# Designing a minibinder for a Tdi1 domain protein

The target is the T6SS immunity protein Tdi1 domain-containing protein from Sinomonas albida.

Target sequence: MKMFGRKRAGIPASLYFLFDGAVPLEDGDGVKVGDAFTHAIGYSALGHVFVVNESSMEFGVYHPFKAASKNYGPFDSVQAFQAAVLEDEGFRVFVLEPDLQAQVVGRLGQLGDGEVFYPVPYPFVGGSGEPQTYDKGKFWTFLQVVDAMQG

Starting binder sequence: MTIEELSKKFEKKLEELDKKVESGEVEYDPEEVLEKQKKRLKERGLEYNFEVSEEDMKKVLRAVYAVAGEVSERLQAEMFHVLMKKLEKENQ

Structure prediction before any mutation:
């Protein structure tokens, strides 16, 4: 059993999660980053994928609903990337969206291990993106479904 | 996307579903699932009759069920609709 499969009452929900070790990206995962990135290092509660090219140590963020990634350049470590990008106030406000996550958590409860929140229907098929449309499910399955629906 | 491409993309999920059906863990009736999803699409105001054979519709639906059936019935219906529209367009 994983050490924390469910958050305790009274503890703020995490906006993102980092893997214990980098996970190789494979064809069929739905992370469309080509050769620019080679591994996933984590994900946001809203399904963004944090990625790295282990040869160049360049880090990025993959946005599933846009099928696009942003390269944030090289960092010495995951922790350096975390401090510079994932903890940046602009990134937190505009990408992690803590107010939206809080509303969704209030309705659906905290995420379990490997879960993300997503709106239904997805934005690229006309979903409103409002908190009441959200559901939750497994991160890797979410990526595969989004990829399949985008073509 | 062709049915062959879809089946290859979700091959692992389809194999997992096949094992669950074979063991009796899951009961999967293609006719019942298809009629249920058509009803859901109709209720949502989405197109639910396609210029695609019922055999091909059932193949797409089985892939959708294998991937999204444990997640949400709403997502399952949306995925089915999107994939059916793509298949219909490719047949033109």
């Amino acid at each position: 059993m994983k050490m924390f499969g469910r958050k305790r009452a009274g503890i703020p929900a995490s906006l993102y999660f980092l893997f214990d070790g980098a996970v190789p990206l494979e064809d069929g995962d739905g992370v469309k980053v080509g050769d620019a990135f080679t591994h996933a290092i984590g994900y946001s509660a809203l399904g963004h994928v944090f990625v790295v090219n282990e040869s160049s140590m360049e880090f990025g963020v993959y946005h599933p609903f846009k099928a696009a990634s942003k390269n944030y350049g090289p960092f010495d470590s995951v922790q350096a990337f975390q401090a510079a990008v994932l903890e940046d106030e602009g990134f937190r406000v505009f990408v992690l969206e803590p107010d939206l996550q809080a509303q969704v958590v209030g309705r659906l409860g905290q995420l379990g291990d490997g879960e993300v929140f997503y709106p239904v229907p997805y934005p690229f098929v006309g979903g409103s993106g409002e908190p009441q449309t959200y559901d939750k499910g497994k991160f890797w399955t979410f990526l595969q479904v989004v990829d399949a629906m985008q073509g | 996307m062709t049915i062959e491409e879809l089946s290859k993309k979700f091959e692992k999920k389809l194999e997992e579903l096949d094992k669950k059906v074979e063991s009796g863990e899951v009961e999967y009736d293609p006719e019942e699932v298809l009629e249920k999803q058509k009803k859901r699409l109709k209720e949502r105001g989405l197109e639910y009759n396609f210029e695609v054979s019922e055999e091909d519709m059932k193949k797409v639906l089985r892939a959708v069920y294998a991937v999204a059936g444990e997640v949400s019935e709403r997502l399952q219906a949306e995925m089915f609709h999107v994939l059916m529209k793509k298949l219909e367009k490719e047949n033109q």

Every structure and outcome here is a computed prediction, with no binding measurements behind it.

## M1Y, F10K, V71F and L75F

What happens when the binder takes M1Y, F10K, V71F and L75F together? The set is predicted to be damaging, and the starting design remains the current lead. Originally, binder F10 rests against target Q144 and A148, and L75 lies on target Y118, Y122 and V145, while M1 and V71 make only glancing contact. The variant cannot be placed reliably on the target, and no single swap can be blamed.

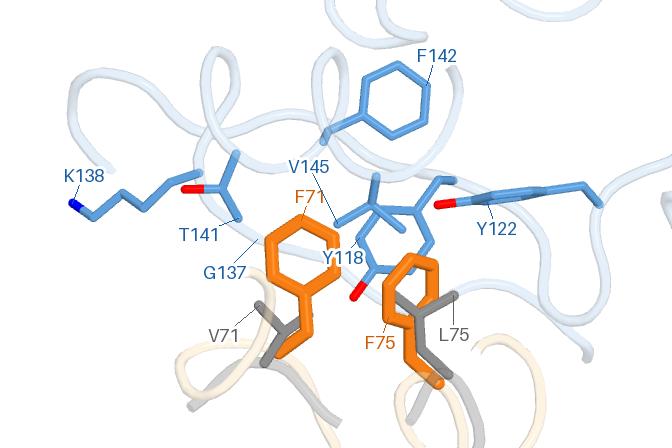
V71F and L75F near target Y118, Y122, T141 and V145, with old side chains in gray, new ones in orange and target residues in blue. Only one of the repeated predictions is pictured each time, with dashes for its possible hydrogen bonds; the text goes by what most predictions agree on, which may be fewer bonds.

## F10Y and N91K

How does the binder fare with F10Y in helix 1 and N91K in helix 4? By the model it is more likely to bind, so it becomes the current lead. Tyrosine keeps the ring and adds a hydroxyl, yet here it only grazes target Q144, D147 and A148. Position 91 has no lasting target contact before or after.

The gains appear elsewhere: binder V67 meets target Q144, E70 hydrogen-bonds to target T141, and K86 to the backbone of target M149, although K9 leaves target A148. The binder may have settled a little differently, but the swaps' own contacts do not explain the improvement.

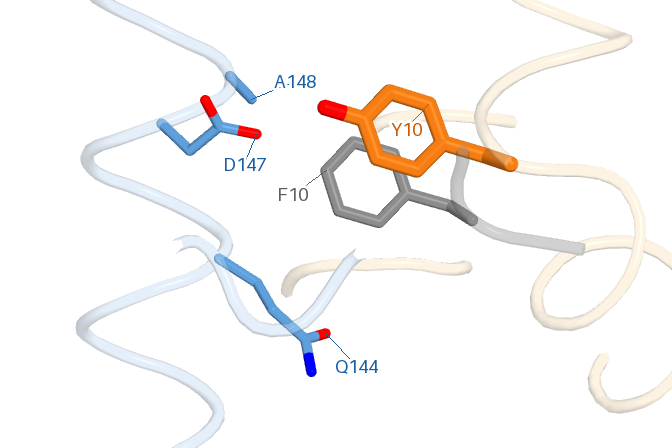
F10Y beside target Q144, D147 and A148.

## K13G

Can helix 1 do without a side chain, as in K13G? The swap is predicted to be very damaging. Binder K13 only brushes target Q144, yet with glycine no dependable complex emerges. Glycine's flexibility tends to destabilize helices, which may matter more than the lost contact.

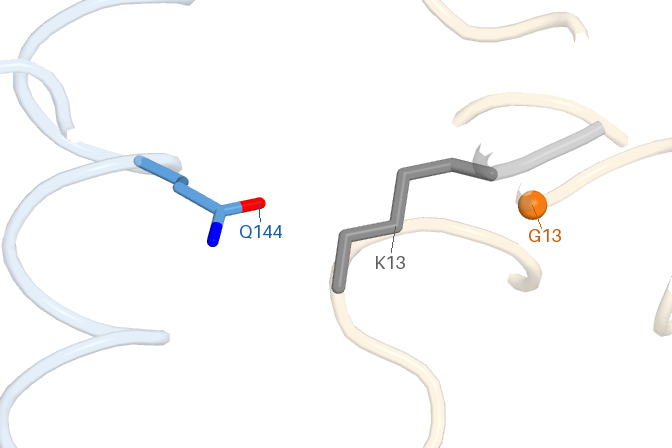
K13G next to target Q144.

## L75V

What does the shorter side chain of L75V do in helix 4? It leaves the binder much less likely to bind, by the model. Leucine spans target Y118, V120, Y122 and V145, whereas valine reaches only V120. The likely cost is that valine gives up hydrophobic contact and has no polar group to offer these tyrosines in return.

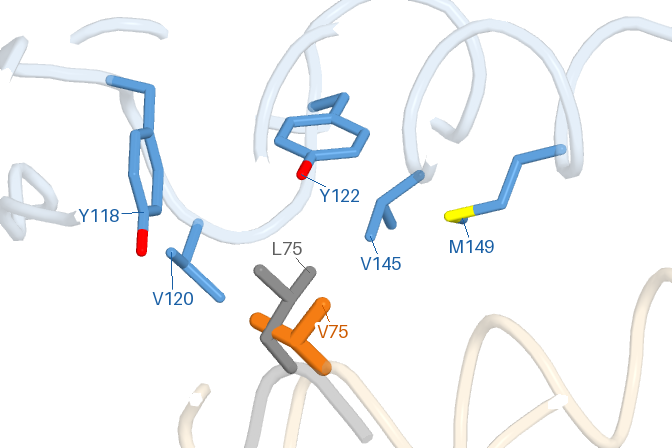
L75V among target Y118, V120, Y122 and V145.

## V67L and L83I

Are V67L in helix 3 and L83I in helix 4 tolerated? The prediction is that they are strongly damaging. Binder position 67 still lies against target Q144, and position 83 loses just a faint touch on target A148. Such small contact changes do not account for the drop. Both swaps alter side-chain branching, so shape may matter.

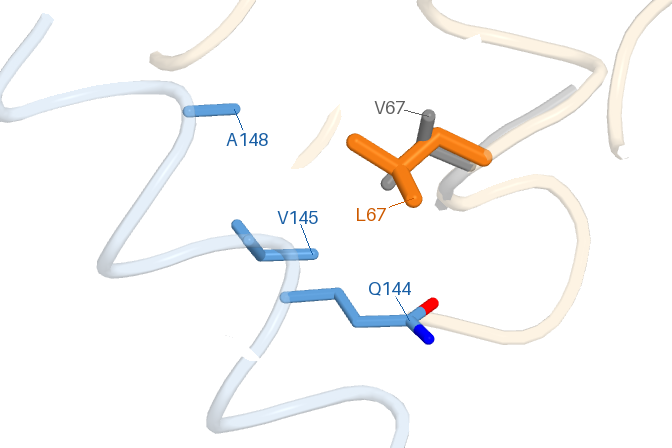
V67L near target Q144, V145 and A148.

## R74I and L75Y

What follows from changing two neighbors in helix 4, with R74I and L75Y? Binding becomes far less likely, by the model. Binder R74 leans on target V120 and hydrogen-bonds to its backbone, a bond that isoleucine's side chain cannot make. Tyrosine might also crowd the space L75 fills between target Y118 and Y122. The variant's placement is too uncertain to check either idea.

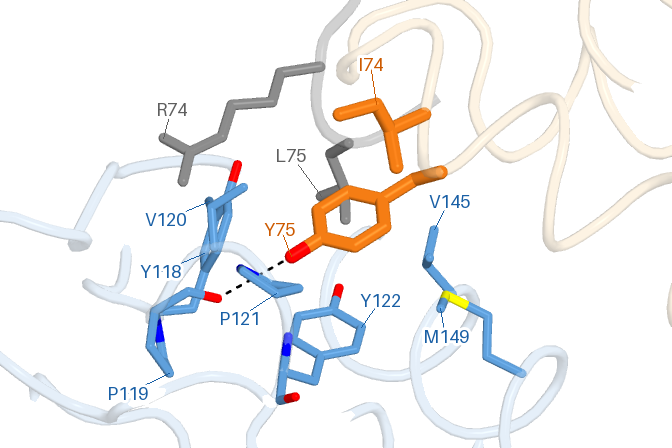
R74I and L75Y beside target Y118, V120 and Y122.

## V82I

How much does one extra carbon matter, with V82I in helix 4? This step is predicted to do heavy damage. Binder V82 sits against target M149, and with isoleucine the model finds no convincing arrangement. Since this swap comes alone and keeps the hydrophobic character, a tight fit is a reasonable inference.

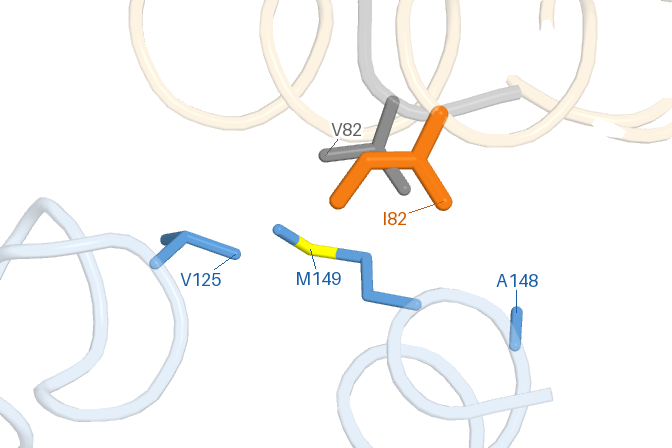
V82I near target V125, A148 and M149.

## V67D

Does a negative charge suit helix 3, through V67D? The variant is much less likely to bind, by the model. Binder V67 rests on target Q144, near T141 and V145, and the aspartate version has no trustworthy docking. A carboxylate here would probably shed water without finding a compensating charge.

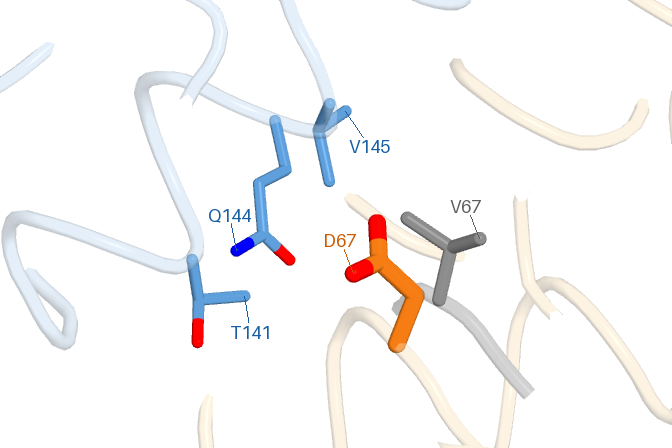
V67D facing target T141, Q144 and V145.

## V71Q

What about V71Q, in the loop before helix 4? It is predicted to be advantageous and is carried forward into the current lead. Valine merely skims target Y118 and T141. Glutamine settles against Y118, G137 and T141 and hydrogen-bonds to the backbone of target K138. Its length and amide tip seem to suit a site with an available backbone partner.

Nearby, binder S72 gains a backbone hydrogen bond to target Y118 and contact with D135, and R74 bonds to the backbone of target T133. Binder V67 loses its contact with target Q144.

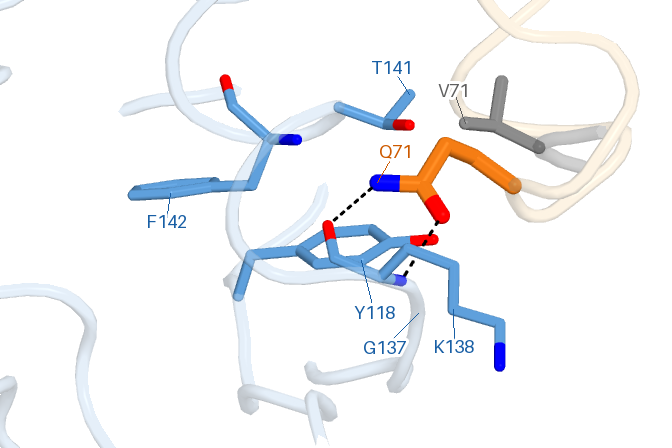
V71Q among target Y118, G137, K138 and T141.

## S72A, E78F, M79P and K86A

Where do S72A in the loop and E78F, M79P and K86A in helix 4 take the design? Together they are predicted to be severely damaging, and the complex can no longer be modelled with confidence. The alanines remove the side chains with which binder S72 bonds to target D135 and K86 to the backbone of target A148 and Q150. Binder E78 had rested on target P121, and M79 on target V145 and M149. Proline in mid-helix is a natural suspect, but its effect is not isolated.

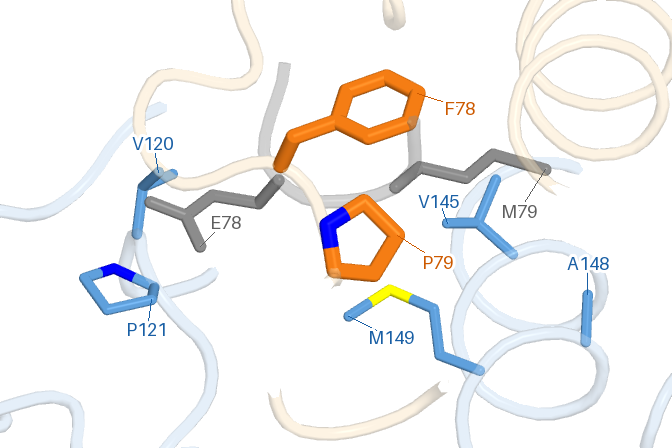
E78F and M79P near target P121, V145 and M149.

## E27D, V67I, L75T and A77V

How do E27D, V67I, L75T and A77V work out as a set? The model makes this variant more likely to bind, and all four swaps join the current lead. Binder I67 lies against target Q144 and V145, where valine had only brushed T141 and V145. Binder T75 trades leucine's broad contact for a hydrogen bond to target Y118. Threonine is about the size of the valine tried earlier, so its hydroxyl may be what makes a small residue acceptable.

Positions 27 and 77 form no steady contacts. Elsewhere, binder M1 meets target G151 with a backbone-to-backbone hydrogen bond, and L6 meets target A148. Binder Q71 loses its contact with target Y118, while S72 loses its bond to Y118 and its close fit against D135. The credit belongs to the whole set.

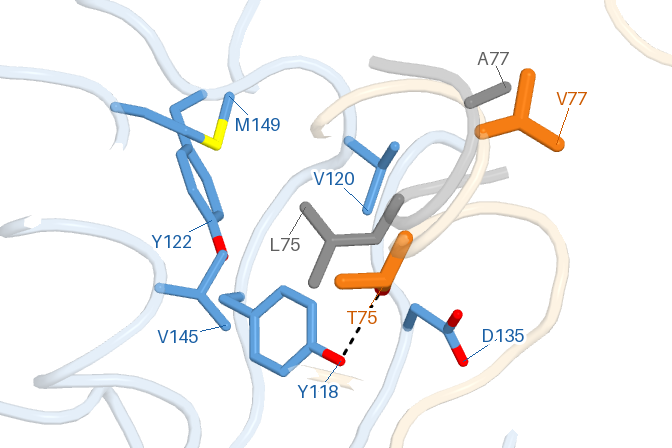
L75T and A77V near target Y118, V120 and Y122.

## I67M, A68T, R74G and E78A

What is the effect of I67M and A68T in helix 3, with R74G and E78A in helix 4? The predicted damage is large. Binder M67 only grazes target Q144 and A148, and position 68 stays marginal. Glycine loses R74's hydrogen bonds to the backbone of target V120 and T133. Binder A78 keeps target V120 but exchanges P121 for Y122. Binder M1 also lets go of target G151, and Q71 of target G137, suggesting a general loosening.

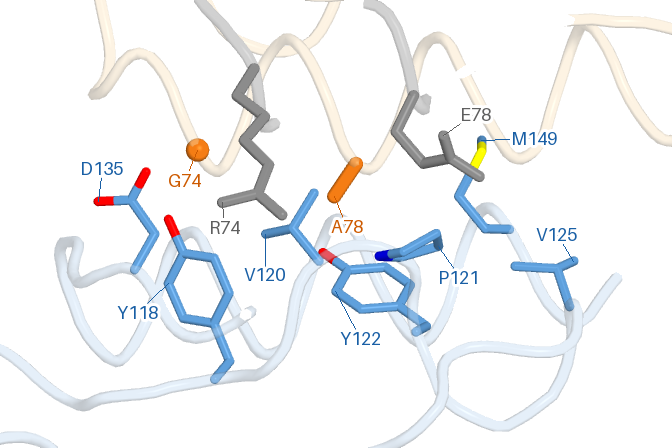
R74G and E78A near target Y118, V120, P121 and Y122.

## Q71F and T75N

Would the binder do better with Q71F and T75N? By the model it is far less likely to bind. Binder F71 spreads across target Y118, G137, T141, F142 and V145, but gives up the bond to the K138 backbone. Binder N75 touches target V120 and bonds to Y122 instead of Y118.

Binder K86 gains a bond to the backbone of target Q150, while R74 loses its bond to target T133 and E78 leaves target V120. Broader contact apparently does not make up for the particular hydrogen bonds lost.

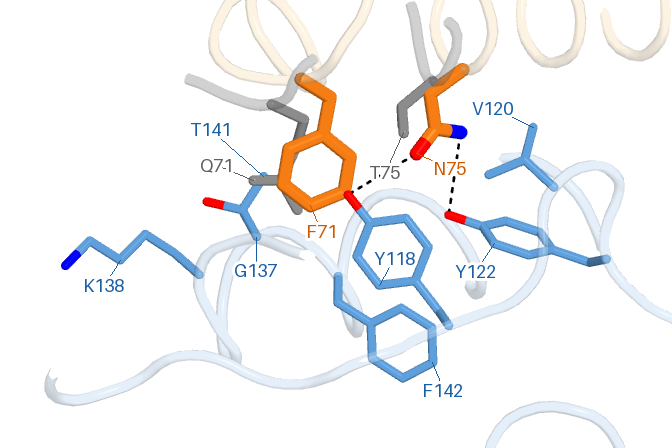
Q71F and T75N among target Y118, Y122, K138 and F142.

## L6N, I67A, Q71L and R74H

What comes of combining L6N, I67A, Q71L and R74H? This step is predicted to be highly damaging, leaving no credible bound structure. Binder L6, against target A148, turns polar, and I67, against target Q144 and V145, shrinks. Leucine lacks Q71's amide for the target K138 backbone, and histidine lacks R74's reach toward target V120 and T133. Any of these could contribute.

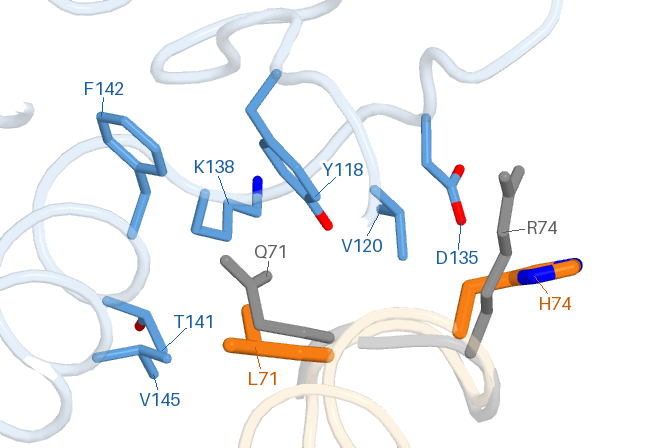
Q71L and R74H near target Y118, V120, K138 and T141.

## K9R, A68P, Q71L and E78R

How does the current lead respond to K9R, A68P, Q71L and E78R? Its chance of binding falls sharply, by the model, and its position on the target becomes uncertain. Arginine could in principle keep binder K9's salt bridge with target D147. However, proline may distort helix 3 near target T141 and V145, leucine removes Q71's bonding amide, and E78R reverses the charge beside target V120 and P121. These effects cannot be separated.

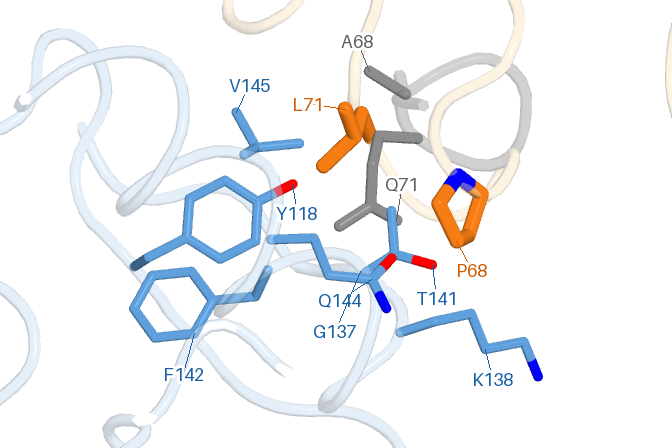
Q71L and A68P near target K138, T141 and V145, with the variant laid onto the earlier design's pose.

## The resulting design

The best design overall carries F10Y, E27D, V67I, V71Q, L75T, A77V and N91K. It is predicted to be far more likely to bind than the start, and its interface is modelled with confidence.

Final binder sequence: MTIEELSKKYEKKLEELDKKVESGEVDYDPEEVLEKQKKRLKERGLEYNFEVSEEDMKKVLRAVYAIAGEQSERTQVEMFHVLMKKLEKEKQ

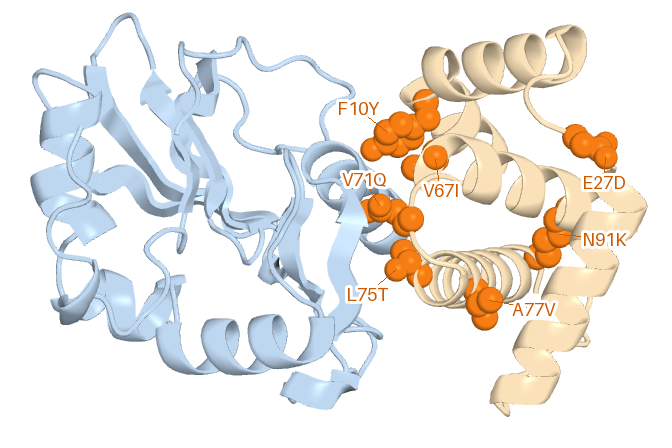
The whole final complex, with the target in pale blue, the binder in pale orange and side chains that differ from the start as orange spheres.

## What this target wants from a binder

Along the target helix bearing Q144, V145, A148 and M149, the predictions favor closely fitted hydrophobic side chains: binder L6, I67, M79 and V82. Polar partners flank them, with binder K9 forming a salt bridge to target D147, Y10 hydrogen-bonding to D147, and K13 to Q144. Binder M1 holds the backbone of target G151.

At the target's strands and adjoining loop, the predictions favor hydrogen-bonding side chains of the right reach: binder Q71 for the K138 backbone, S72 for D135, R74 for the V120 and T133 backbone, and T75 for Y118. Binder E78 covers target V120 and P121. Among these, only glutamine at 71 shows a predicted benefit as a lone swap.

The single swaps argue against glycine at binder position 13, aspartate at 67, valine at 75 and isoleucine at 82. Less directly, the combined steps argue against prolines in the contacting helices, aromatic rings at 71 or 75, and replacing R74.